Designing a nanobody against a Bacillota carrier domain-containing protein

The target was a carrier domain-containing protein from Bacillota: MTIREAILQKIRGYQFVSAPVTGKSNLYTDLGFDSLSFVGLLFQIEEEYGITFGIMEMELCLQVDNLIAMTERKVREQDGNHD

The starting nanobody, numbered sequentially along its chain, was: QVQLVESGGGLVQPGGSLRLSCAASGFTISSAVLAWFRQAPGKEREGVSWLSRSGRRSTYVDSVKDRFTISRHNANNTVYLQMNMLKPEDTAIYYCAALDLSPGGSLGLAETYWGQGTQVTVSS

Predicted complex (target, then binder):
Amino acid sequence: MTIREAILQKIRGYQFVSAPVTGKSNLYTDLGFDSLSFVGLLFQIEEEYGITFGIMEMELCLQVDNLIAMTERKVREQDGNHD
Amino acid sequence: QVQLVESGGGLVQPGGSLRLSCAASGFTISSAVLAWFRQAPGKEREGVSWLSRSGRRSTYVDSVKDRFTISRHNANNTVYLQMNMLKPEDTAIYYCAALDLSPGGSLGLAETYWGQGTQVTVSS
């Protein structure tokens, strides 16, 4: 499963999400997330991929495409550094 | 039935300390992202601290960083907020919250739970 597919599946797994989830969706304004569920989603992604989101990066991740791209970038960055 | 029940609030002088407890039932806290929120009079509820499922990742709003510590005790199914160097601006109702990510629970659905709150008052 691609990172994109996995993140979309995680977002769709939140019980309050009833609108279609697209890359252009905003987690707060379009999908009903709040800071509990948003930080929870970020922690869930961190656990799955062994990555960490910085505080300034979290604000960029409210749009789904940005969250996916940030996750892809961080996974790529860890590949060669800690063998 | 899922329940979160906060306790440990009260009246404390500026500079003092309190430890809030949140007893959870109906789910296992190690399967959840745990959080504390607060609501001061006339303000919106705001997040204060968050703890990951593994317990190894925590984050805090800047105004409480280095003064508050979120933790948990899995055997008691209880989450805590240690509050040190309390200020009048920390006066609020404090709420325990959980985002339950249990594997195989609601077949991949994440569920949120909230407590009813405990009052913390910081005043001379």

Every structure and binding effect described here was computed, and none was measured.

The first variant of the starting design, which served as the reference, was Ser52→Arg + Arg57→Phe in CDR2. Both original residues rested on target Phe43, and Arg57 also made a salt bridge to target Glu46 and a hydrogen bond to the target's Phe53 backbone. Predicted affinity fell. Arg52 took over the salt bridge, but Phe57 made no lasting contact and binder Trp50 lost its hydrogen bond to target Ser35. Relocating the charge apparently could not replace these bonds.

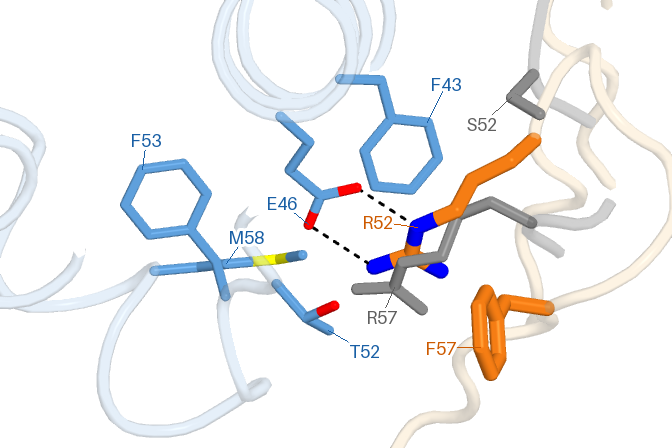
Ser52→Arg + Arg57→Phe near target Phe43, Glu46 and Phe53, with old side chains gray, new ones orange and target residues blue. Dashes in these pictures mark polar contacts in a single prediction; the description keeps to bonds found in a majority of the models.

Ser54→Asn + Leu99→Trp changed a CDR2 serine that grazed target Glu47 and a CDR3 leucine nestled against target Tyr14, Leu36 and Gly40. The modelled interaction became much weaker, with no reliable binding position. Tryptophan may have been too bulky for the leucine's space.

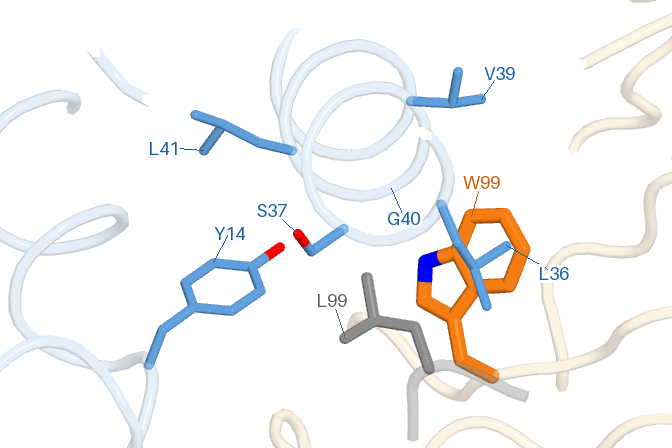
Leu99→Trp near target Tyr14, Leu36 and Gly40.

Arg53→Leu + Arg57→Pro replaced the arginines paired with target Glu47 and Glu46, respectively. This was a far poorer predicted binder that could not be placed with confidence. Neither new residue could form a salt bridge, and proline may also have distorted CDR2.

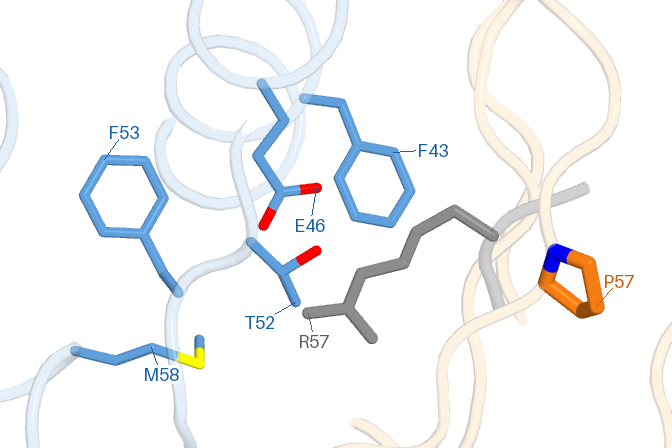
Arg57→Pro near target Phe43, Glu46 and Phe53.

In Trp50→Gly + Ser52→Thr, both old residues touched target Phe43, while the tryptophan also covered target Val39 and hydrogen-bonded to the target's Ser35 backbone. Predicted affinity dropped sharply, leaving the arrangement uncertain. Removing the large ring plausibly left a hydrophobic patch uncovered.

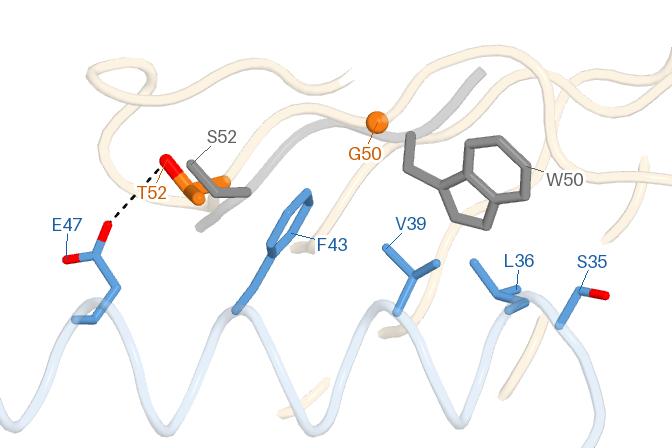
Trp50→Gly + Ser52→Thr near target Ser35, Val39 and Phe43.

Arg53→Asn + Glu111→Arg altered the partner of target Glu47 and a CDR3 residue that only brushed target Gln15. Predicted affinity was essentially unchanged, and the reference stayed. Both new residues made marginal contacts, while binder Ser54 gained a hydrogen bond to Glu47. The Arg53 salt bridge thus seemed dispensable.

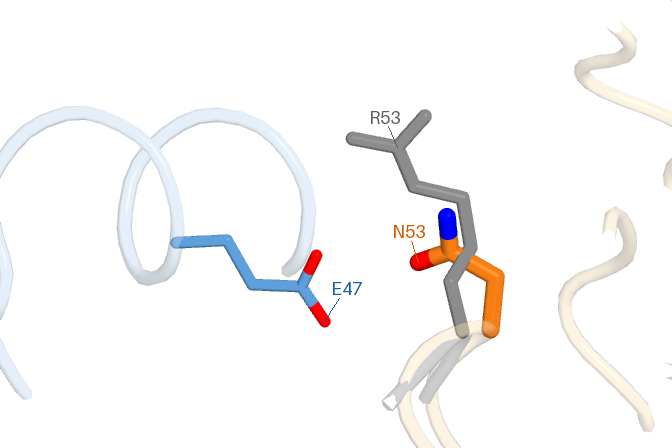
Arg53→Asn beside target Glu47.

Ala35→Lys + Leu101→Tyr involved a CDR1 alanine at the edge of target Leu36 and a CDR3 leucine lying against target Gln44. The variant was expected to be a much weaker binder and had no dependable fit. Either larger side chain could have caused crowding.

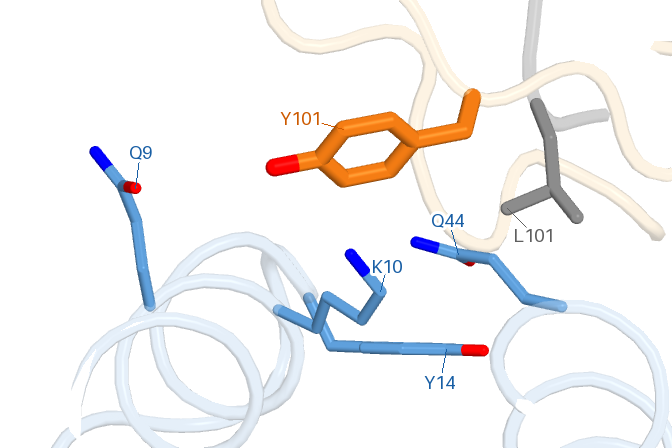
Leu101→Tyr near target Tyr14 and Gln44.

Next came Val33→Lys + Ser54→Thr. The CDR1 valine sat on target Gly40 and Phe43, and the serine skimmed target Glu47. The modelled interaction weakened greatly, and no convincing complex emerged. A long, charged lysine probably suited that close, nonpolar contact poorly.

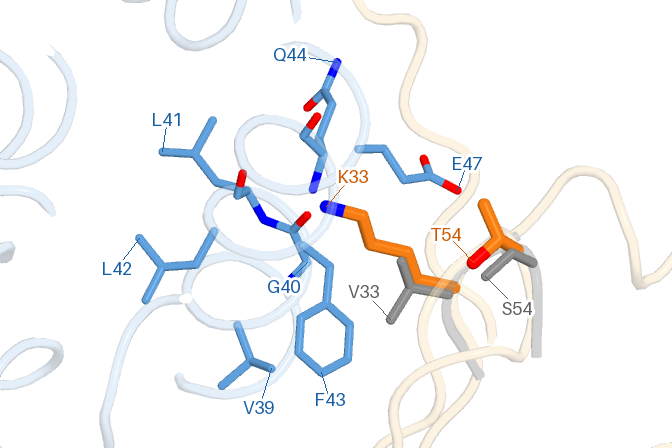
Val33→Lys + Ser54→Thr, overlaid on the reference's pose, near target Gly40, Phe43 and Glu47.

Ala35→Leu + Ala110→Ser changed the alanine near target Leu36 and a CDR3 alanine that touched target Tyr14 and shared a backbone hydrogen bond with target Gly13. Predicted affinity fell steeply, without a trustworthy placement. As with lysine, position 35 may have lacked room, although the serine could also have contributed.

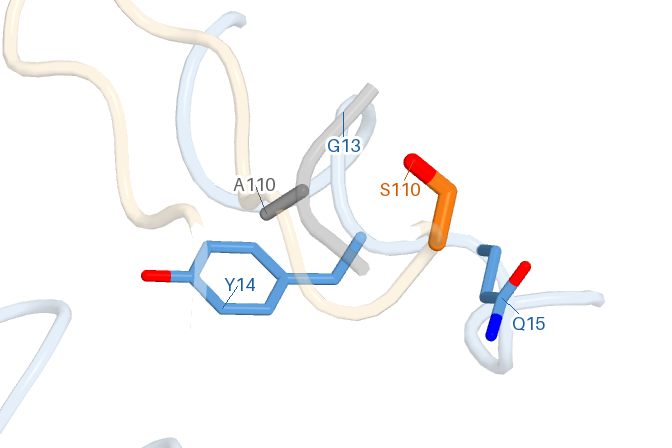
Ala110→Ser, overlaid on the reference's pose, near target Gly13, Tyr14 and Gln15.

Leu51→Ser + Thr112→Arg replaced a CDR2 leucine scarcely touching target Phe43 and a CDR3 threonine resting on target Leu36. Predicted affinity rose, and this variant became the reference. Ser51 stayed peripheral. Arg112 kept the Leu36 contact and reached into a target loop region, lying against Phe16, forming a salt bridge with Asp34 and hydrogen-bonding to the Gly32 backbone. Its length and positive charge likely explained the gain, though it was not tested alone.

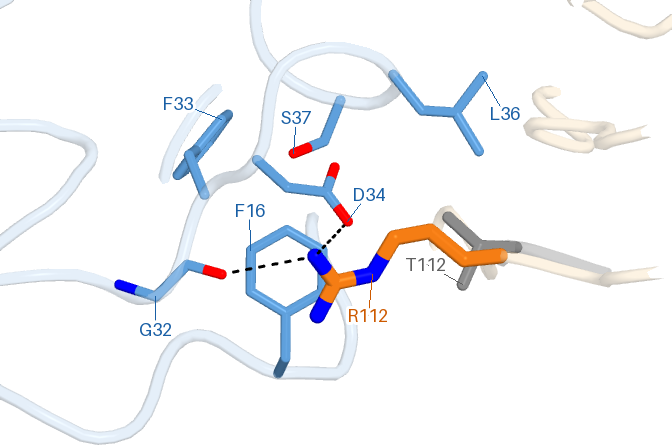
Thr112→Arg near target Phe16, Gly32, Asp34 and Leu36.

Arg57→Lys + Ala110→Asp followed. Arg57 engaged target Phe43, Glu46 and Phe53, while Ala110 touched target Tyr14 and now had backbone bonds to target Gly13 and Gln15. The result was a far poorer predicted binder. Lysine preserved the salt bridge but lost the Phe53 hydrogen bond, suggesting that charge alone was insufficient. Asp110 contacted target Tyr14, Gln15 and Phe16 but lost the Gly13 bond, and binder Leu99 slipped off target Tyr14 and Gly40.

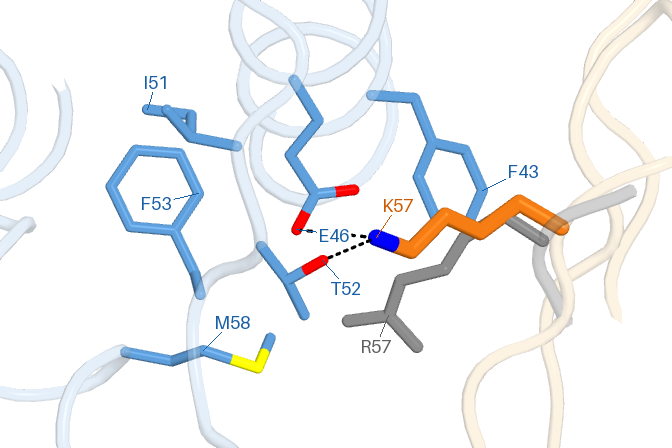
Arg57→Lys near target Phe43, Glu46 and Phe53.

Leu99→Phe + Leu101→Asp changed the leucine on target Tyr14, Leu36 and Gly40 and the one on target Gln44. The modelled interaction got much weaker. Phe99 additionally reached target Phe16 and Ser37, and Asp101 hydrogen-bonded to Gln44, but binder residues 109 to 111 lost contacts with target Gly13 and Gln15. The new contacts may have come at the cost of displacing CDR3.

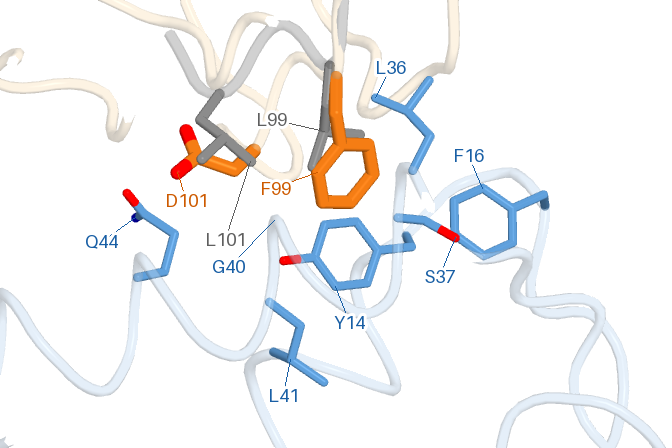
Leu99→Phe + Leu101→Asp near target Tyr14, Leu36, Gly40 and Gln44.

Arg53→Ser + Glu111→Tyr + Arg112→Trp replaced the residues contacting target Glu47, Gln15 and the Asp34 region, respectively. Predicted affinity fell a long way, and the binding position became unclear. Tryptophan could not reproduce the Arg112 salt bridge, making it a plausible cause.

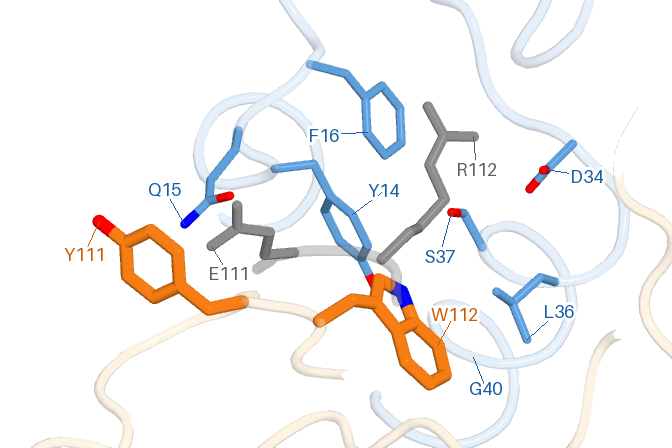
Arg112→Trp + Glu111→Tyr near target Gln15, Phe16, Asp34 and Leu36.

Ser51→Leu + Leu109→Gly + Ala110→Pro restored the leucine near target Phe43 and changed neighboring CDR3 residues: Leu109 lay on target Gly13 and Gln15, and Ala110 bonded to their backbones while touching target Tyr14. This was expected to be a stronger binder and became the reference. Pro110 kept the Tyr14 contact, but the backbone bonds disappeared and Gly109 hardly reached the target. The contacts did not explain the gain; glycine and proline perhaps favored a suitable loop shape.

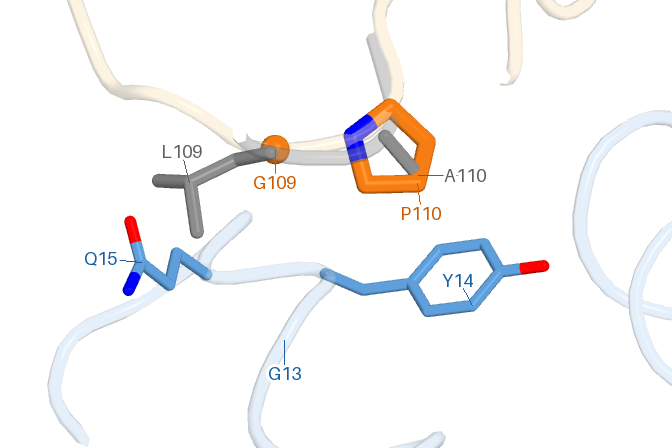
Leu109→Gly + Ala110→Pro near target Gly13, Tyr14 and Gln15.

Ser52→His + Arg57→Tyr changed the residues on target Phe43, including the arginine bonded to target Glu46 and Phe53. The variant was a much poorer predicted binder, with no credible pose. Losing the arginine's polar bonds and crowding position 52 were both possible causes.

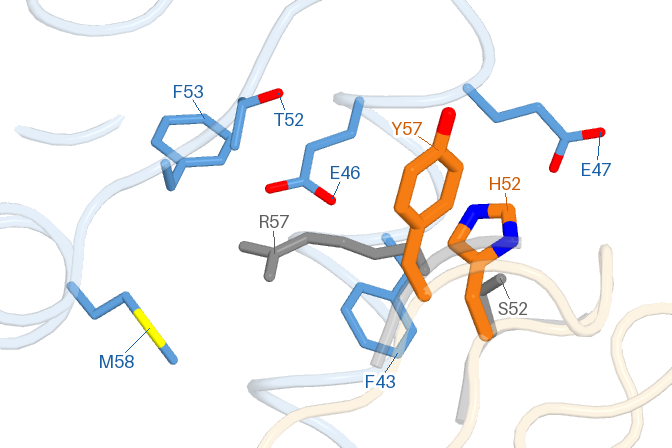
Ser52→His + Arg57→Tyr near target Phe43, Glu46 and Phe53.

Arg53→Ser + Glu111→Lys replaced the arginine paired with target Glu47 and a glutamate that no longer had a stable target contact. The modelled interaction got stronger, making this the reference. Neither new residue held the target consistently, but binder Gly105 gained a backbone hydrogen bond to target Gln15, while binder Leu99 left target Gly40. The benefit was probably indirect, perhaps through loop adjustment or a lysine better suited to an acidic target.

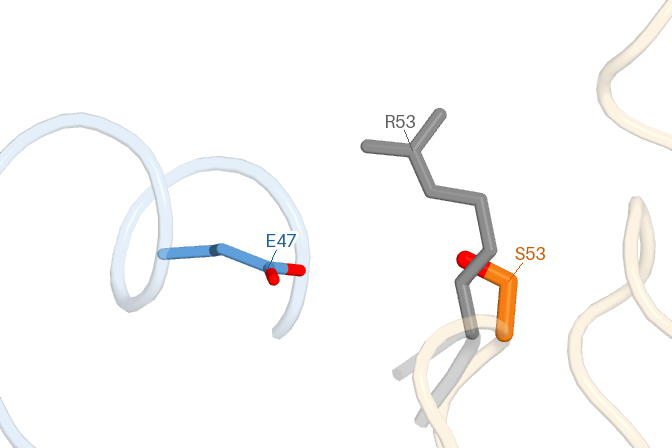
Arg53→Ser beside target Glu47.

Gly105→Ala + Gly108→Asp altered the CDR3 glycine bonded to target Gln15 and another that grazed target Tyr14 and Gln15. Predicted affinity fell markedly. Asp108 made a backbone bond to Gln15, but Ala105 lost steady contact. The loop may have needed the backbone angles that glycine allows.

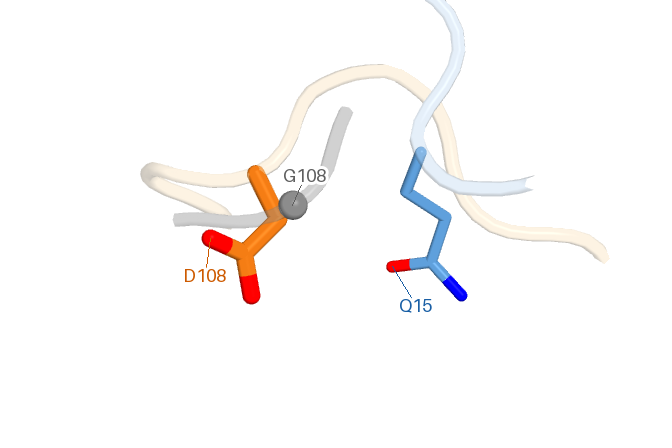
Gly108→Asp beside target Gln15.

The best design carried Arg53→Ser + Leu109→Gly + Ala110→Pro + Glu111→Lys + Thr112→Arg. It was a far better predicted binder than the start, with a confidently modelled interface: QVQLVESGGGLVQPGGSLRLSCAASGFTISSAVLAWFRQAPGKEREGVSWLSSSGRRSTYVDSVKDRFTISRHNANNTVYLQMNMLKPEDTAIYYCAALDLSPGGSLGGPKRYWGQGTQVTVSS

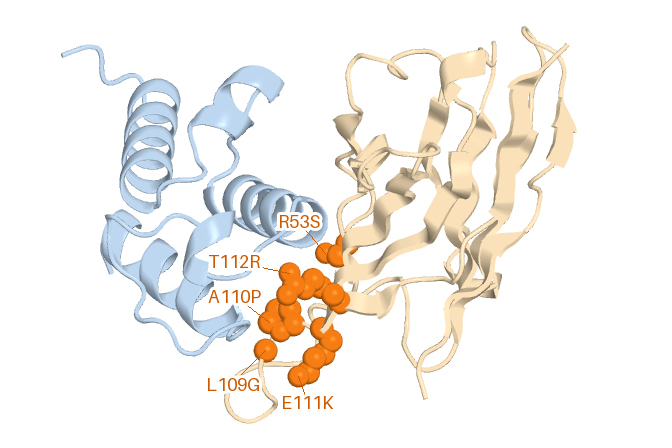
The final complex, with the target pale blue, the binder pale orange and side chains differing from the start as orange spheres.

The predictions favored hydrophobic cover for the target's helical face: binder Val33 and Trp50 around target Val39, Gly40 and Phe43, binder Phe37 and Leu99 on target Leu36, and binder Leu101 on target Gln44. They also favored arginines able to combine packing, a salt bridge and a backbone hydrogen bond, with Arg57 at target Glu46 and Arg112 at target Asp34. Target Glu47 did not need Arg53 and ended up paired with binder Arg56. Beside target Tyr14 and Gln15, the preferred CDR3 had glycines at 105, 108 and 109 and proline at 110.

Because replacements always came in groups, individual effects remained inferences. Still, the predictions argued against replacing Trp50, Arg57 or Arg112, enlarging Ala35 or Ser52, putting charge at binder position 33, adding aromatic bulk at 99 or 101, or introducing aspartate at 101, 108 or 110.